# Nanobody design against an Acinetobacter DUF1871 domain-containing protein

Target sequence: MNTEDKSDFFIHQLHEILLKDWDPKNIQKKPEFEDEYDSYIEDLLDIFAEENASQTQIVELLLYIEDTLSLKPNEKRAVSVADKIWQAFEEFIS

Starting nanobody, numbered sequentially along the chain: QVQLVESGGGLVQAEGSLRLSCLVSGDISIILMMGWYRQAPGKQREFVARILGGSRTKYADSVRGRFTISKDNSKKTLYLQMGSLQPEDTAVYYCRLTAFGTYWGQGTQVTVSS

This is the structural model for those sequences.
Amino acid sequence: MNTEDKSDFFIHQLHEILLKDWDPKNIQKKPEFEDEYDSYIEDLLDIFAEENASQTQIVELLLYIEDTLSLKPNEKRAVSVADKIWQAFEEFIS
Amino acid sequence: QVQLVESGGGLVQAEGSLRLSCLVSGDISIILMMGWYRQAPGKQREFVARILGGSRTKYADSVRGRFTISKDNSKKTLYLQMGSLQPEDTAVYYCRLTAFGTYWGQGTQVTVSS
């Protein structure tokens, strides 16, 4: 798999994790909103672009977004989703 | 080591079209996001369009429906097809790339005459 294909797959994994495993707005069954979380992928990429990227930063980002959306922050979900995101990142850089 | 080289700018009449290209060269193994920004004289640089991975696009409201972003991974080239150009589109257009780090090109001038 060339580098561009690997990157495209990583972005796809992030999209799927946010939509299917995180989904704080409960939109995964509404195909017209499938890109609703795309801006949050951009925020994740900003984390990964830094040398000091950490799984804790991902947890904090997810909780911050939930608060910004006026949702009750769900720490257990944020930790579980961050773990999946971090595993995808670890696979991507292996 | 990573270089972004824009091309395709120039002078065009209103309602005309241009296609910008951005060639990615150098020792780069990972490209996560690519995009176009523009800066008109006396204004701040503003977002035009970006592509996440291979296919997830976003456009500024001012260009939606007129501009199309695309890329060709085999040529390591990002494109911006600009149609229905207006004088307010006059700006220096910059290519941006996010990998491990953020990289910018030097810009290409687009001038739309009335």

All structures and binding outcomes here were predicted from models of the target–binder complex, not measured.

## Round 1: K58D

The first substitution replaced K58 in the binder's CDR2, which had no consistent contact with the target. Predicted binding was stronger, and the variant became the template.

D58 sat near the target's D35 and D38, where repulsion would be expected, so its own contacts did not explain the gain. The benefit may have been indirect: in the binder's framework, Y37 gained a hydrogen bond to target E42, while K71 formed a salt bridge and N73 a hydrogen bond with target E4.

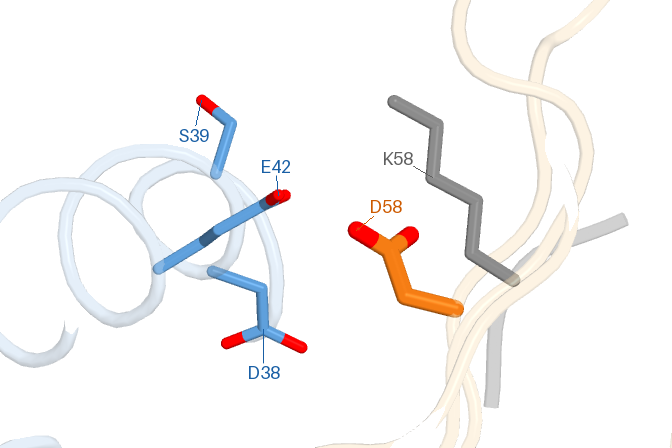
K58D near target D38, S39 and E42, with the old side chain in gray, the new one in orange and target residues in blue. Throughout, dashed lines are the polar contacts of just the one model drawn; a bond that most other predictions lack is treated as absent in the text.

## Round 2: I30L/T98I

Binder I30 in CDR1 lay against target T3 and F92, and T98 in CDR3 against target L45. With both replaced, predicted affinity increased, and the pair joined K58D in the template.

L30 kept the same partners, while I98 reached target E42 as well as L45. Exchanging a hydroxyl for hydrocarbon plausibly suited the neighboring leucine, although neither substitution was tested alone.

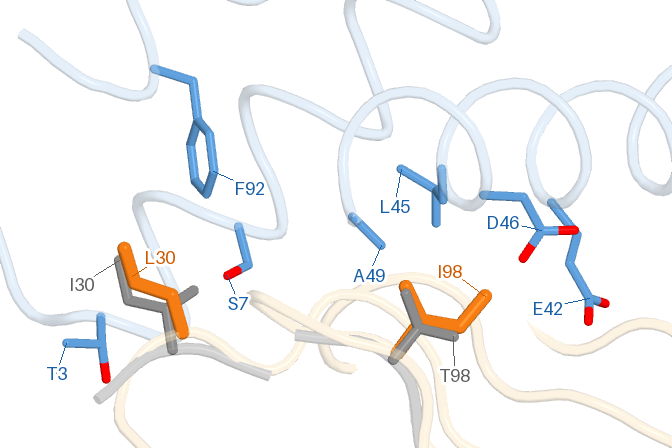
I30L/T98I with target T3, S7, E42, L45, D46, A49 and F92.

## Round 3: G53K/R96Q

In the binder, G53 of CDR2 grazed target D8 and I11, and R96 of CDR3 formed salt bridges with target E42 and D46. The variant was predicted to bind far more weakly and was dropped.

It could not be placed reliably on the target. Glutamine lacks the charge for those salt bridges, and lysine may not have fitted where glycine had been.

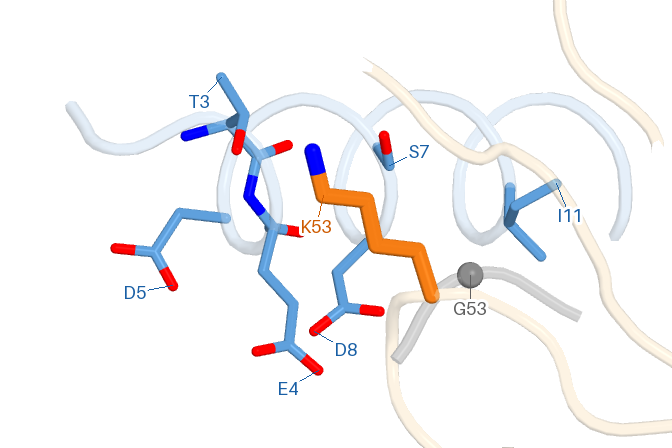
G53K, overlaid on the template's pose, with target T3, E4, D5, S7, D8 and I11.

## Round 4: D58R

Binder D58 rested against target D38, with D35 also nearby. Arginine here made the modelled interaction much weaker, so aspartate stayed.

R58 touched target S39 and formed a salt bridge with E42, but binder M33 and Y37 lost their contacts with E42, and binder L52 left target D38. The new ion pair seemed to come at the expense of a better arrangement around the same glutamate.

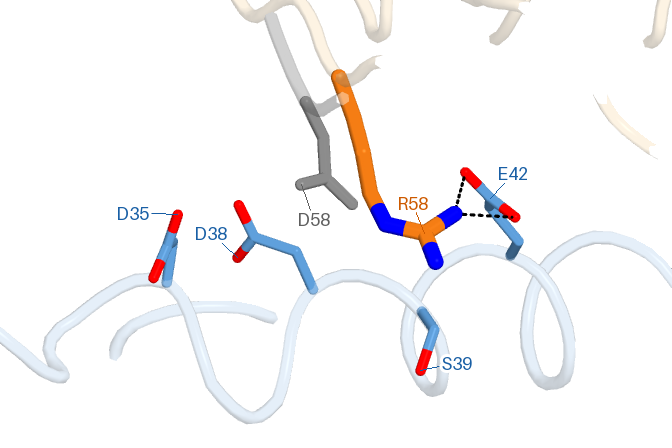
D58R beside target D35, D38, S39 and E42.

## Round 5: L30G/I98L

Binder L30 contacted target T3 and F92, and binder I98 contacted target E42 and L45. Predicted binding was sharply reduced, and the template was kept.

G30 only brushed target T3 and S7, giving up F92. L98 held target L45 but shifted from E42 toward D46 and A49, and binder M33 also left E42. Lost hydrophobic coverage at position 30 was a likely cost, though the shift at 98 may have contributed.

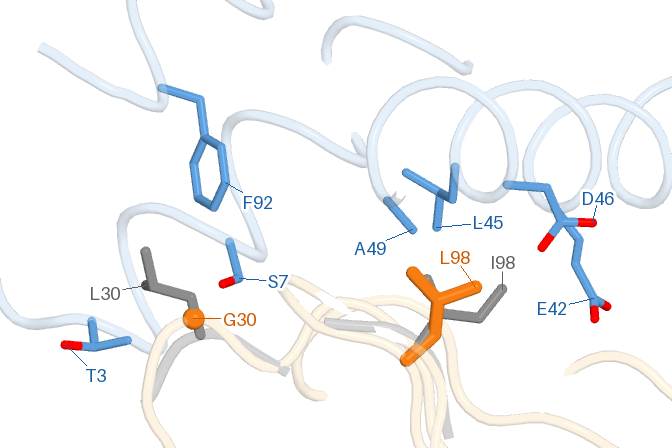
L30G/I98L with target T3, S7, E42, L45, D46, A49 and F92.

## Round 6: L32F/A99F

L32, in the binder's CDR1, nestled among target S7, F10, L45 and F92, while A99 in CDR3 skimmed target A49. Predicted affinity decreased steeply, and neither phenylalanine was retained.

The model gave no trustworthy binding orientation. An aromatic ring may have overfilled the site that held leucine, but crowding at position 99 was also possible.

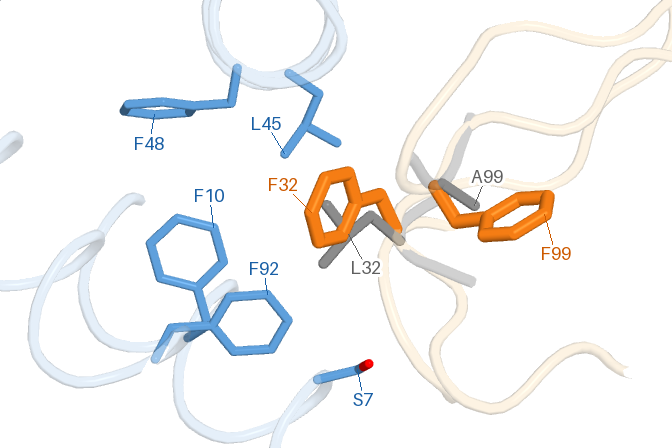
L32F/A99F with target S7, F10, L45, F48 and F92.

## Round 7: D58K

This substitution restored the original lysine in place of binder D58, which lay by target D35 and D38. The modelled interaction became far weaker, and the reversion was discarded.

K58 found no lasting partner. Binder L52 moved from target D38 to E42, while binder M33 and Y37 lost E42, as they had with arginine. A long, positive side chain here appeared to unsettle neighboring contacts despite the acidic surface opposite.

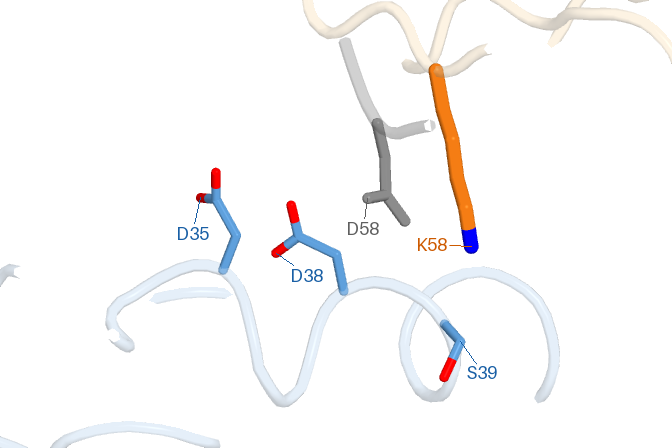
D58K near target D35, D38 and S39.

## Round 8: D58E

Binder D58, next to target D35 and D38, was lengthened by one methylene group with its charge preserved. Predicted binding was weaker, though the loss was smaller than with lysine or arginine. The template kept D58.

E58 still touched target D38, but binder L52 lost that residue and binder I98 lost target E42. Negative charge alone was apparently not enough, and the shorter side chain probably fitted better.

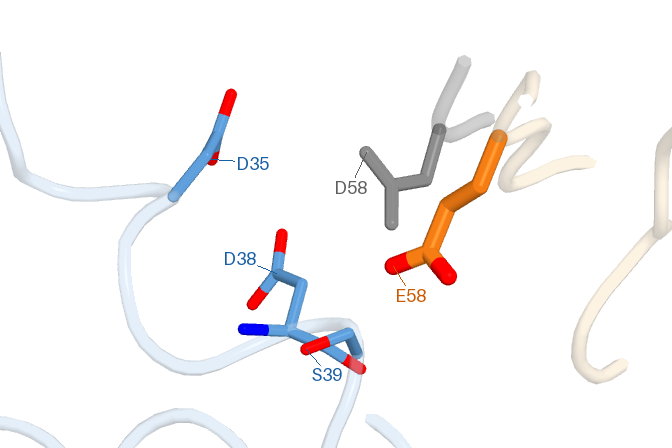
D58E near target D35, D38 and S39.

## Round 9: R50H/I98H

R50 in the binder's CDR2 touched target S39 and formed a salt bridge with E42, and binder I98 lay across target E42 and L45. The double histidine variant was predicted to bind much more weakly and was set aside.

H50 hydrogen-bonded to target E42, and H98 to target D46 while still touching L45. Binder K71 and N73 lost their bonds to target E4. Mostly neutral histidine was probably a poor replacement for arginine's ion pair, although its effect could not be separated from the added polarity at 98.

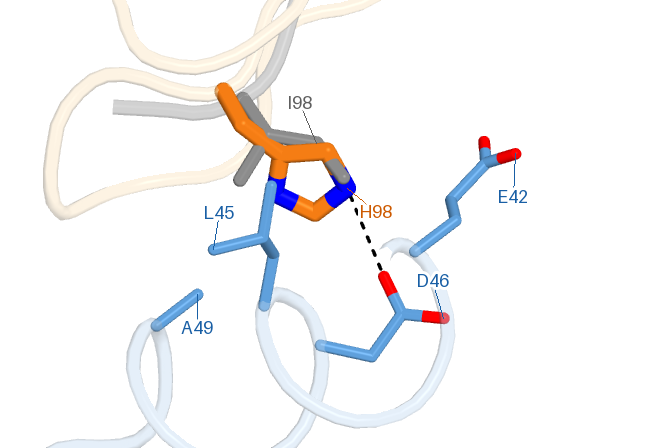
I98H with target E42, L45, D46 and A49.

## Round 10: G54F/I98D

The backbone of G54, in the binder's CDR2, hydrogen-bonded to target D8, and binder I98 covered target E42 and L45. Predicted binding was greatly reduced, leaving the template as it was.

No dependable complex emerged. Aspartate at 98 would have brought negative charge toward target E42 and D46, and phenylalanine at 54 could have distorted the loop. Either might have been enough.

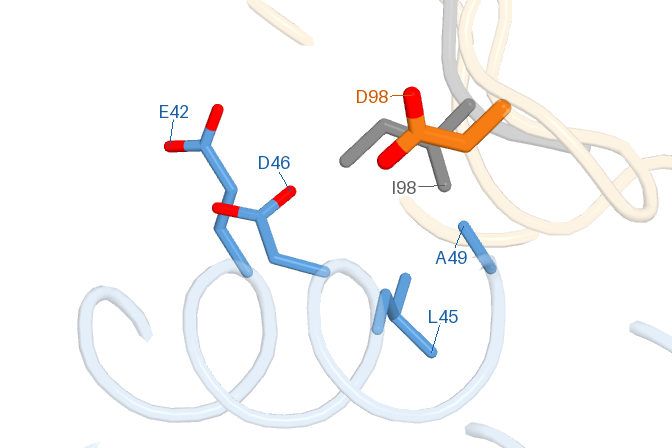
I98D with target E42, L45, D46 and A49.

## Round 11: G53M/R96Q

Binder G53, in light contact with target D8 and I11, became methionine, and binder R96, paired with target E42 and D46, again became glutamine. Predicted affinity fell a long way, and the variant was dropped.

As in round 3, its position on the target was uncertain. The shared loss of R96 was a plausible cause, but both variants also put a long side chain on position 53.

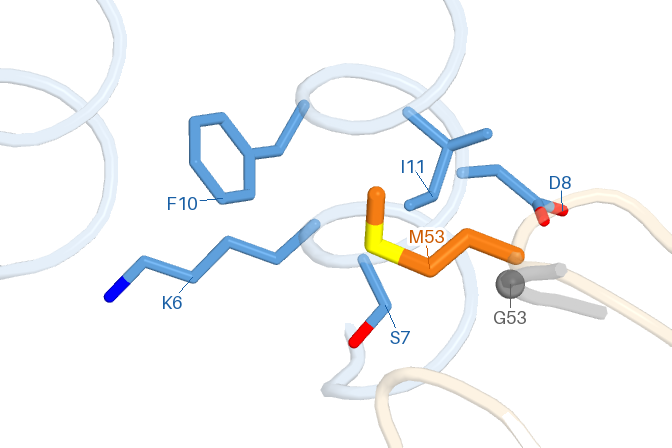
G53M, overlaid on the template's pose, with target K6, S7, D8, F10 and I11.

## Round 12: T57F/I98L

T57 in the binder's CDR2 made only glancing contact with target D38, while binder I98 touched target E42 and L45. The modelled interaction got much weaker, so neither substitution was kept.

F57 did not engage the target consistently, and L98 again traded target E42 for D46 and A49. Binder L32 lost target S7, and binder L52 lost target D38. The repeated shift suggested that isoleucine's branching suited position 98 better, though I98L was never tested alone.

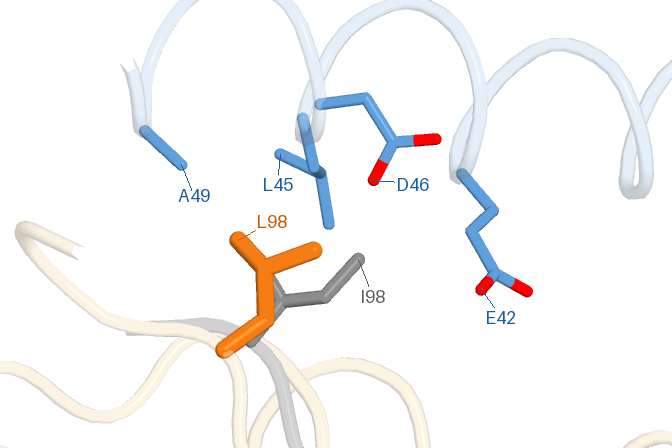
I98L with target E42, L45, D46 and A49.

## Round 13: D58H/I98G

Binder D58 adjoined target D35 and D38, and binder I98 sat against target E42 and L45. Predicted binding was far weaker, and the template stood.

H58 just reached target D35, and G98 made no persistent contact. Binder F100 gained target F89 and F92, but binder G101 lost its backbone hydrogen bond to target A49, and binder R50 fitted less closely against target E42. Removing the side chain at 98 probably left a gap, with an unknown additional effect from histidine.

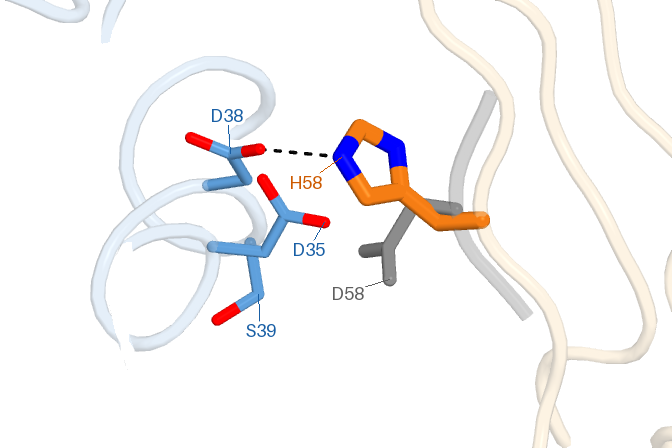
D58H near target D35, D38 and S39.

## Round 14: F100L/G101R

In the binder's CDR3, F100 leaned on target I93, and G101 shared a backbone hydrogen bond with target A49. The variant was predicted to bind more tightly and became the template.

The new side chains did little to explain this: L100 only grazed target F48, A49, F92 and I93, and R101 grazed A49. Elsewhere, binder S29 gained contact with target T3 and binder L32 with target I11, while binder D58 no longer sat against the acidic pair D35 and D38. A more favorable overall seating may have been responsible, but neither substitution could be credited individually.

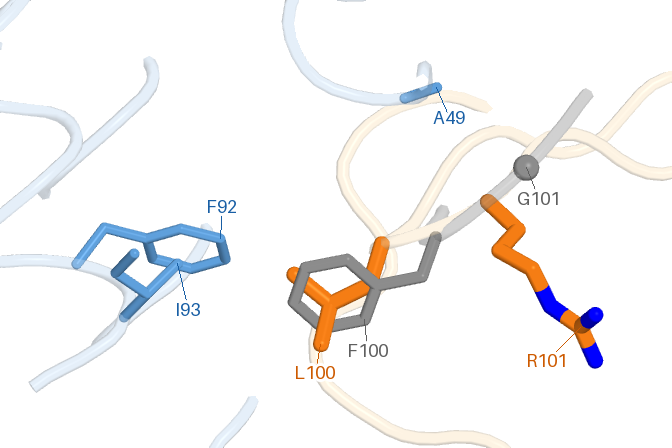
F100L/G101R with target A49, F92 and I93.

## Round 15: L52V/G54S

Binder L52 in CDR2 touched target D38 and I41, and binder G54 bonded to target D8 through its backbone. Predicted affinity decreased markedly, and both substitutions were discarded.

S54 kept the backbone bond, added another hydrogen bond to D8 and touched target E4. V52, however, contacted target I11 instead of D38 and I41, while binder M33 and R56 lost packing against target E42 and D38, respectively. Valine may have been too short, although serine could also have altered the loop.

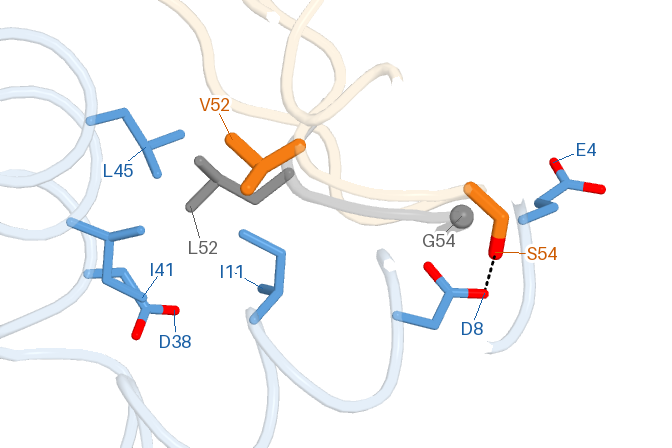
L52V/G54S with target E4, D8, I11, D38, I41 and L45.

## Round 16: L32V/L100I

Binder L32 was surrounded by target S7, F10, I11, L45 and F92, while binder L100 lay loosely by target F48, A49, F92 and I93. Predicted binding was much reduced, so both leucines stayed.

V32 lost target I11, I100 no longer reached target F92, and binder M33 lost target E42. Valine probably underfilled its hydrophobic site, though the change at 100 may have shared the cost.

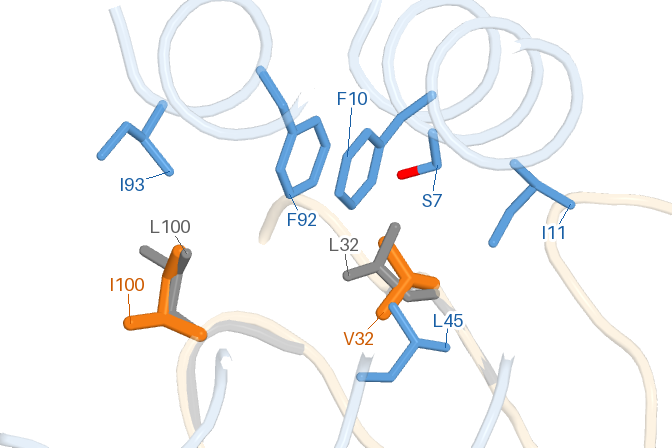
L32V/L100I with target S7, F10, I11, L45, F92 and I93.

## Final design

The best design came from round 14 and carried I30L/K58D/T98I/F100L/G101R. It was predicted to bind far more tightly than the starting nanobody, with a confidently modelled interface.

Final sequence: QVQLVESGGGLVQAEGSLRLSCLVSGDISLILMMGWYRQAPGKQREFVARILGGSRTDYADSVRGRFTISKDNSKKTLYLQMGSLQPEDTAVYYCRLIALRTYWGQGTQVTVSS

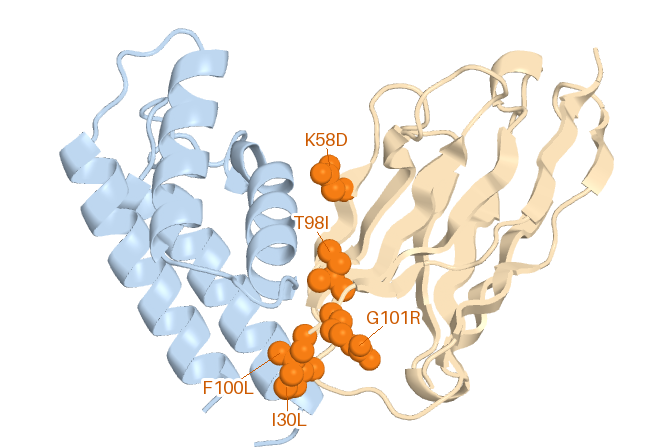
The final complex, with the target in pale blue, the binder in pale orange and side chains that differ from the start as orange spheres.

## What the target wants from a binder

The predictions favored medium-sized aliphatic side chains on the hydrophobic parts of this helical surface. Binder L32 sat among target F10, I11, L45 and F92, with binder L30 on F92, L52 on I41 and I98 on L45. Variants that shrank these residues, enlarged L32 or made position 98 polar all had weaker predicted binding, although each carried a second substitution.

On the acidic surface, the models favored well-placed arginines: binder R50 and R96 at target E42, R96 also at D46, and R56 at E34, D35 and D38. Binder M33 and Y37 completed the contacts around target E42. The backbones of binder I31 and G54 bonded to target S7 and D8, and variants replacing glycine 53 or 54 fared poorly, again in paired substitutions.

Charge matching alone was a poor guide. At binder position 58, the predictions preferred aspartate to glutamate, and strongly to lysine or arginine, while the L100/R101 pair helped with little direct contact. They argued against adding bulk or new polar bonds at the cost of the existing packing and the network around target E42.